Biochemist: The target is a glycoside hydrolase family 95-like protein from Paenibacillus aceris, possibly a single domain: MPGAWASGFIKGLRARGGFLVDLAWEKGRLSEATIQASRDGICTVRSSWPIVVVLNEEEIACSNMGQLTSFNVQHGNIYQIIAR

The starting minibinder has 94 residues: GLRFRDDAIAPFRAEGVVTELDGVRYEINAVGYLNTETDEFYPLRVTIRIDEPVSEAEARRVFRFVLRLQYANGAIYPPDEPLPPVIDLDAPNL

Co-folded model of the target and the binder:
Amino acid sequence: MPGAWASGFIKGLRARGGFLVDLAWEKGRLSEATIQASRDGICTVRSSWPIVVVLNEEEIACSNMGQLTSFNVQHGNIYQIIAR
Amino acid sequence: GLRFRDDAIAPFRAEGVVTELDGVRYEINAVGYLNTETDEFYPLRVTIRIDEPVSEAEARRVFRFVLRLQYANGAIYPPDEPLPPVIDLDAPNL
Repeated sequence: MPGAWASGFIKGLRARGGFLVDLAWEKGRLSEATIQASRDGICTVRSSWPIVVVLNEEEIACSNMGQLTSFNVQHGNIYQIIAR
Repeated sequence: GLRFRDDAIAPFRAEGVVTELDGVRYEINAVGYLNTETDEFYPLRVTIRIDEPVSEAEARRVFRFVLRLQYANGAIYPPDEPLPPVIDLDAPNL
């Protein structure tokens, strides 16, 4: 992919399922993301790098299948996603 | 061959999207329609606020980047059903 910005951020992305997503990357890799849920349900993210999901400074349980990570969400919560 | 149907055209909305790329800050508000098979965008209203002078070509490139991120994250507003809700954290590298 030509012209990829090596470092940056984007805020205010909306995703299906009622999610508001912020992303930050450095050296061409995800450094962190936040996902705010507006509904109860399940959030599934795709990442080619290992991640942990944090709510209120505590790592939460996730289900993993390949590059997909799924976790339960409750409306109003903000989940931090940190690349390992 | 491959033929597009009218239902490949989806409403697109990005409101208050803020990005910083190579130290330049952009605020993007866009409403229109996106061809989900070709990534062709049909604008109804687009406003891009830019904190520093950039070329029109660079502004278009940033706008295309935001469109791709919104689409890759399934944020085409509002398809009620058809795509699974998977948020692609690798999308910035596309």

What site does it cover?

Structural biologist: Mostly strands. The binder's second strand pairs with target Phe9 and Lys11, its helix covers target Trp5 and Trp25, and its C-terminal loop follows target Thr44 through Ser48. All structures and outcomes here are computed predictions, untested by experiment.

Biochemist: Let's take residues as the binder's unless we say target. What does E58F/D88Y do?

Structural biologist: Helix residue Glu58 grazes target Trp5, and loop residue Asp88 forms a salt bridge with target Arg46. The mutant ranks lower. It has no reliable pose, though losing the charge pair may contribute.

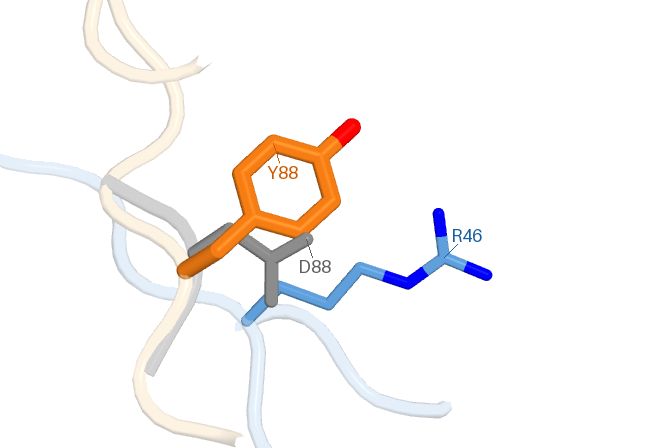
D88Y beside target Arg46, with the old side chain gray, the new orange and the target blue. Throughout, dashed lines are the polar contacts of just the one model drawn; the discussion ignores those that don't recur across predictions.

Biochemist: And R45D/L69V?

Structural biologist: Arg45, on the fourth strand, has no lasting target contact; helical Leu69 touches target Ile10 and Leu13. Predicted affinity rises, making this the parent sequence. The smaller valine keeps only target Leu13, so contacts don't explain the gain.

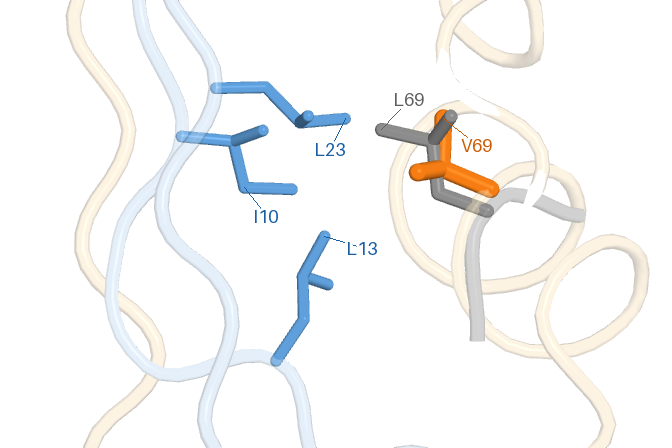
L69V with target Ile10, Leu13 and Leu23.

Biochemist: What about V18A/D22M/F65L/N73E?

Structural biologist: Val18 pairs its backbone with target Lys11, Asp22 hydrogen-bonds to target Trp5, Phe65 lies against target Trp5 and Trp25, and Asn73 is peripheral. This ranks far lower, with no dependable placement. Lost aromatic packing is one possible cause.

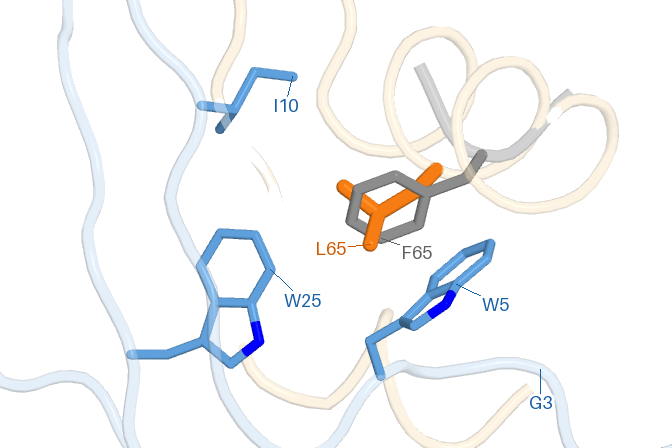
F65L overlaid on the earlier pose, with target Trp5, Ile10 and Trp25.

Biochemist: E20M/G74Q/Y77W?

Structural biologist: Glu20 pairs with target Phe9, while loop residues Gly74 and Tyr77 skim target Arg16. The predicted effect is strongly negative. The binder shifts, its strand pairing changes register, and Met20 meets target Ala4 and Trp5. Neither new loop residue holds a contact.

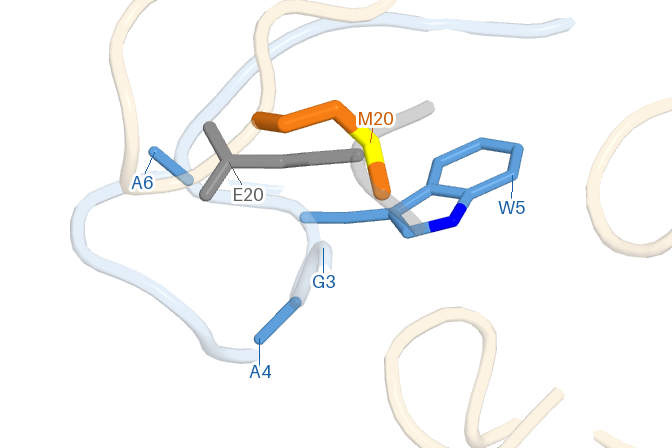
E20M near target Ala4 and Trp5, with the old binder overlaid on the new pose.

Biochemist: How does D22L/R25I/D90K/L94I fare?

Structural biologist: Asp22 contacts target Trp5, Arg25 grazes target Phe9, and Leu94 has no stable partner. Asp90 bridges to target Arg46 and hydrogen-bonds to target Ser48. Predicted affinity falls sharply, leaving the pose uncertain. Lysine may be repelled by that arginine.

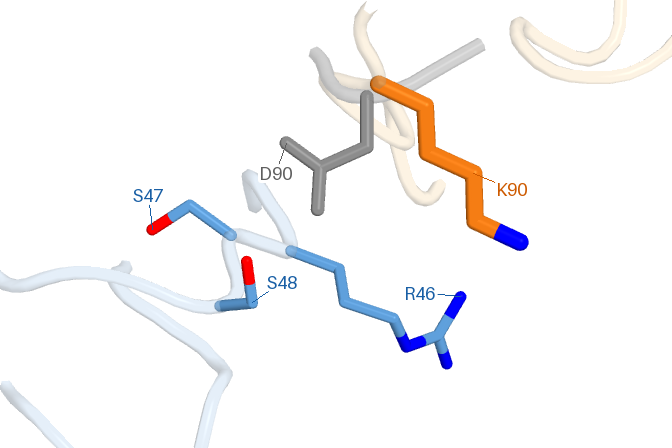
D90K with target Arg46, Ser47 and Ser48.

Biochemist: And Q70A/Y71R, in the helix?

Structural biologist: Gln70 touches target Leu13 and hydrogen-bonds to the backbone of target Arg14; Tyr71 holds no contact. The mutant ranks lower. Alanine loses that bond, and Val69 and Ile87 lose some packing, but neither mutation can be blamed alone.

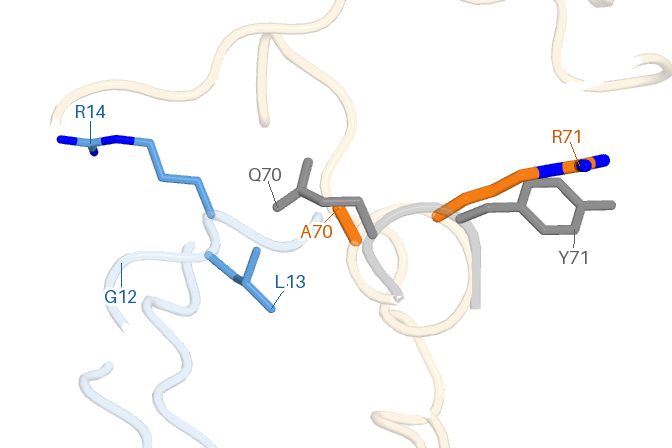
Q70A/Y71R with target Gly12, Leu13 and Arg14.

Biochemist: L21I/F65Q/P79I?

Structural biologist: Leu21 and Phe65 both cover target Trp5 and Trp25; Pro79 has no regular partner. This is predicted to bind much worse, without a trustworthy pose. Polar glutamine plausibly suits those rings poorly.

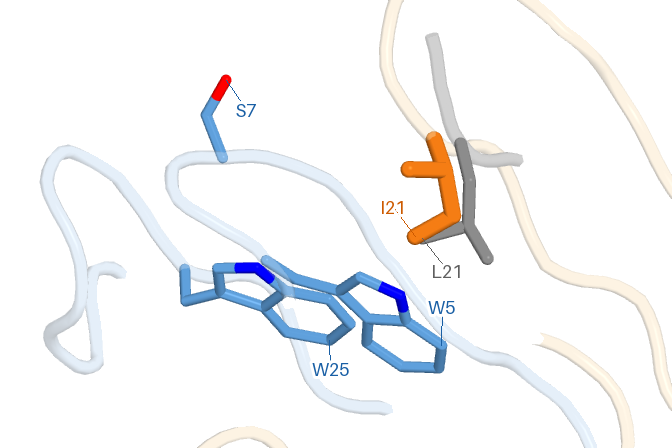
L21I with target Trp5, Ser7 and Trp25.

Biochemist: What happens with V18A/F65I/P85L/L89M?

Structural biologist: Besides Val18's pairing and Phe65's tryptophan contacts, Pro85 touches target Arg16, and Leu89 nestles among target Leu30, Val45 and Ile81. The mutant ranks far lower and cannot be placed reliably. Reshaping two hydrophobic contacts together may be too disruptive.

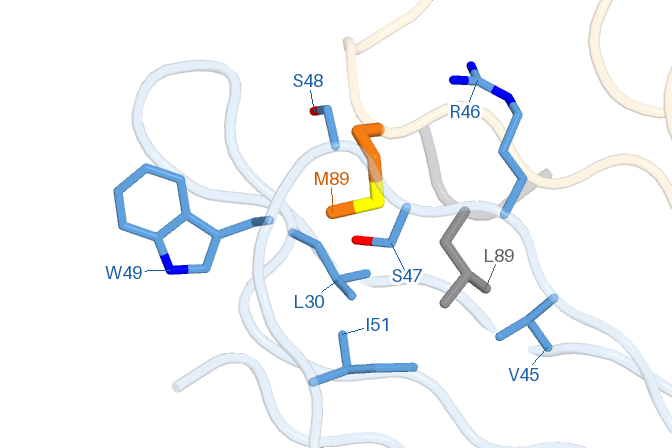
L89M overlaid on the earlier pose, with target Leu30, Val45 and Ser47.

Biochemist: And V18E/L21E/F65V/L89E?

Structural biologist: Those residues supply strand pairing, tryptophan packing and the contact around target Leu30. Predicted affinity falls steeply, and no clear pose emerges. Burying carboxylates against nonpolar surfaces is probably costly.

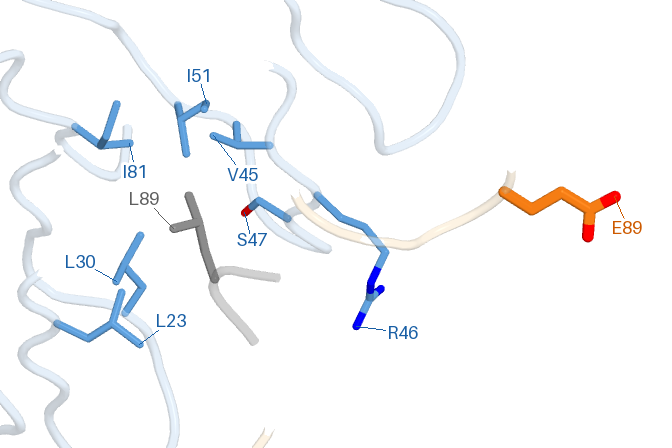
L89E overlaid on the earlier pose, with target Leu30, Val45 and Ile81.

Biochemist: T19L/D90H?

Structural biologist: Thr19 hydrogen-bonds to target Phe9's backbone and touches target Ile10; Asp90 engages target Arg46 and Ser48. This is predicted to bind much more weakly. Leu19 keeps only the packing. His90 retains the serine bonds but loses the salt bridge, which may matter.

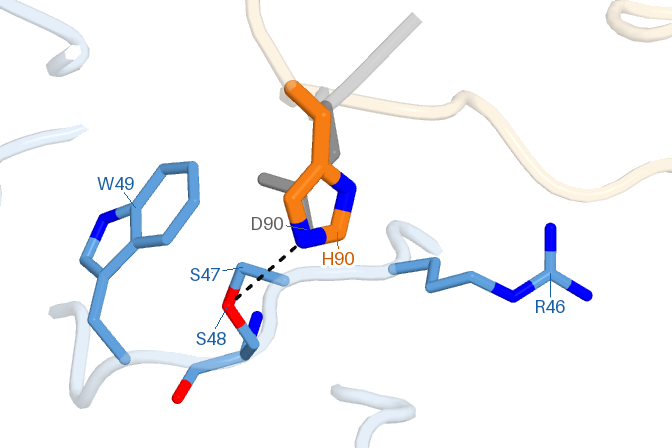
D90H with target Arg46, Ser48 and Trp49.

Biochemist: What about T19A/Q70A/P82A/L83K?

Structural biologist: Thr19 and Gln70 hydrogen-bond to the target's backbone. In the loop, Pro82 lacks a partner and Leu83 brushes target Arg16. The mutant ranks higher and becomes the parent sequence. Both bonds vanish, so neither seems essential. Val17 now touches target Leu13 and Glu81 bridges to target Arg16, perhaps compensating.

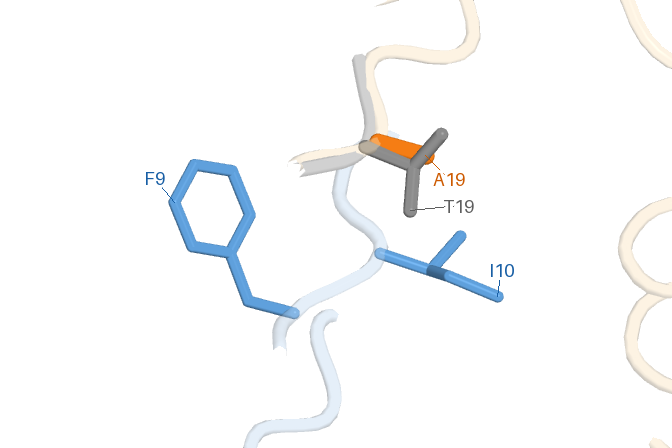
T19A with target Phe9 and Ile10.

Biochemist: V18Q/A19S/E20R/L94V?

Structural biologist: Val18 and Glu20 pair with the target strand, Ala19 grazes it, and Leu94 is unengaged. The predicted effect is strongly negative. Pairing survives and Ser19 touches target Ile10, but Leu21 leaves both target tryptophans, a likely cost.

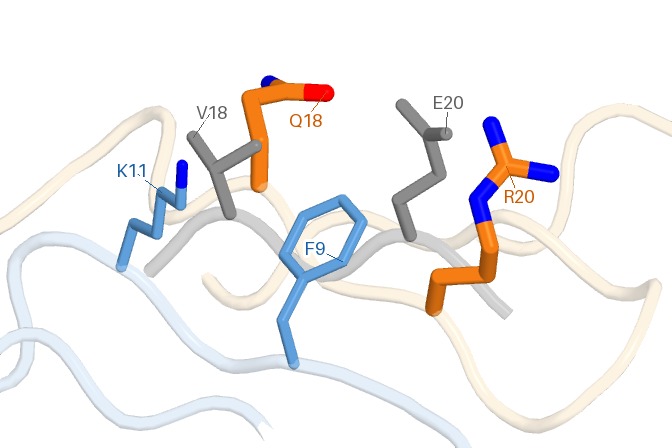
E20R/V18Q with target Phe9 and Lys11.

Biochemist: And R13Y/E81D/L89Y/L94M?

Structural biologist: Arg13 and Leu94 hold no contacts, Glu81 bridges to target Arg16, and Leu89 occupies its pocket. Predicted affinity falls. Asp81 loses the bridge. Tyr89, perhaps too bulky, lies against target Leu23 and Leu30, giving up the backbone bond to target Arg46.

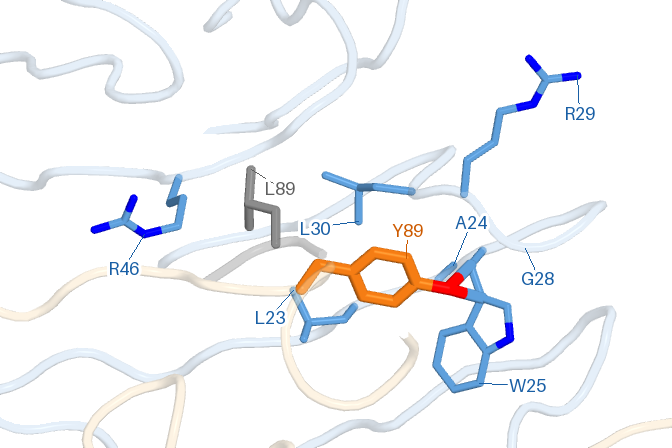
L89Y with target Leu23, Leu30 and Arg46.

Biochemist: How about R61M/D88Q/P92I?

Structural biologist: Arg61 rests on target Trp5, Asp88 now only grazes target Arg46, and Pro92 covers target Leu23 and Trp25. This is predicted to bind worse. Gln88 hydrogen-bonds to target Arg46, but Ile92 loses target Leu23 and Asp22 leaves target Trp5, possibly outweighing that.

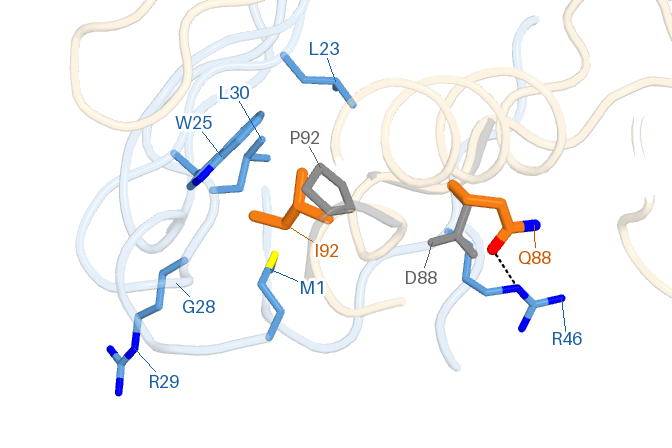
P92I/D88Q with target Leu23, Trp25 and Arg46.

Biochemist: G16D/A30G/Y71R?

Structural biologist: Loop residue Gly16 skims target Lys11 and Gly12; Ala30, on the third strand, and Tyr71 lack stable contacts. The predicted effect is positive, giving a new parent sequence. Asp16 only brushes target Lys11, but neighbouring Glu15 gains a salt bridge to target Arg14, so the benefit may be indirect.

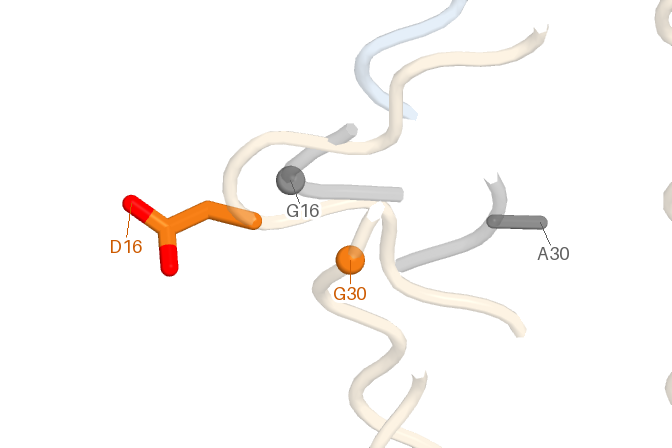
G16D/A30G, with no target residue near enough to draw.

Biochemist: What does E15G/D90E do?

Structural biologist: Glu15 and Asp90 bridge to target Arg14 and Arg46, respectively. The mutant ranks far lower. Both bridges disappear, although Glu90 still bonds to target Ser48. Side-chain length may matter there as well as charge.

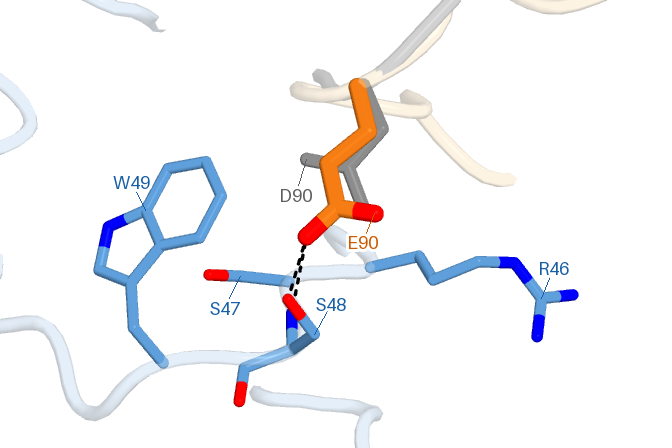
D90E with target Arg46 and Ser48.

Biochemist: V18W/E81D/N93S?

Structural biologist: Val18 touches target Phe9 while pairing with target Lys11, Glu81 meets target Arg16, and Asn93 meets target Gly28. Predicted affinity falls sharply. Trp18 keeps the pairing and Ser93 hydrogen-bonds to target Gly28, but positions 18 and 81 lose their packing, which may be the cause.

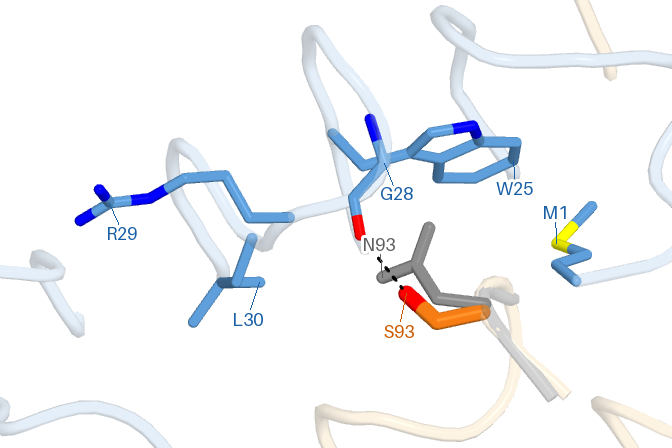
N93S with target Trp25, Gly28 and Arg29.

Biochemist: And E20P/N93Q?

Structural biologist: Glu20 pairs with target Phe9, and Asn93 touches target Gly28. This is predicted to bind far more weakly. The binder shifts, pairing through Thr47 and Arg49 instead, with Gln93 against target Ala4. Proline lacks an amide hydrogen, so it probably disrupts the original pairing.

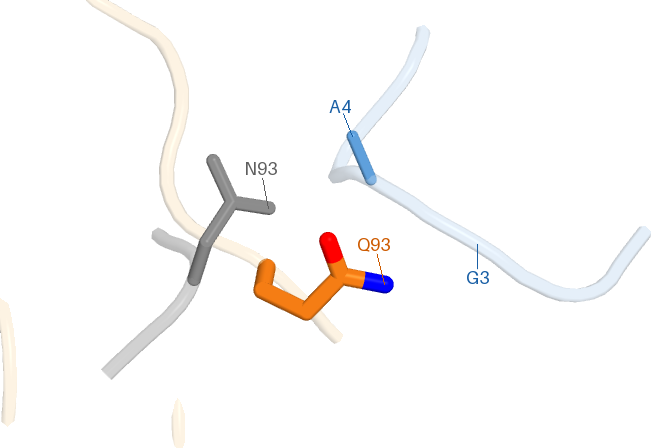
N93Q near target Gly3 and Ala4, with the old binder overlaid on the new pose.

Biochemist: Which design ranks highest overall?

Structural biologist: The one carrying G16D/T19A/A30G/R45D/L69V/Q70A/Y71R/P82A/L83K. It has a confidently modelled interface and ranks far higher than the start: GLRFRDDAIAPFRAEDVVAELDGVRYEINGVGYLNTETDEFYPLDVTIRIDEPVSEAEARRVFRFVLRVARANGAIYPPDEAKPPVIDLDAPNL

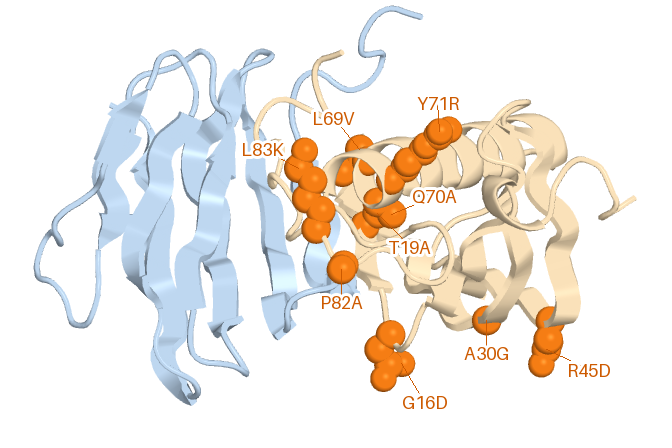
The final complex, with the target pale blue, the binder pale orange and changed side chains as orange spheres.

Biochemist: So what does this target want?

Structural biologist: Because the mutations come in groups, individual roles are inferred. The predictions favor a strand paired through Val18 and Glu20 with target Lys11 and Phe9, plus nonpolar Leu21 and aromatic Phe65 over target Trp5 and Trp25. In the loop, they favor aliphatic Ile87 and Leu89, which combine hydrophobic packing with backbone bonds along target Thr44 to Arg46, and Pro92 against target Leu23 and Trp25.

Acidic side chains suit the target's arginines: Glu15 for target Arg14, Glu81 for target Arg16, and Asp88 and Asp90 for target Arg46. The predictions argue against proline in the pairing strand, replacing Phe65, putting charge or bulk at position 89, and changing the length or charge of Glu81 or Asp90.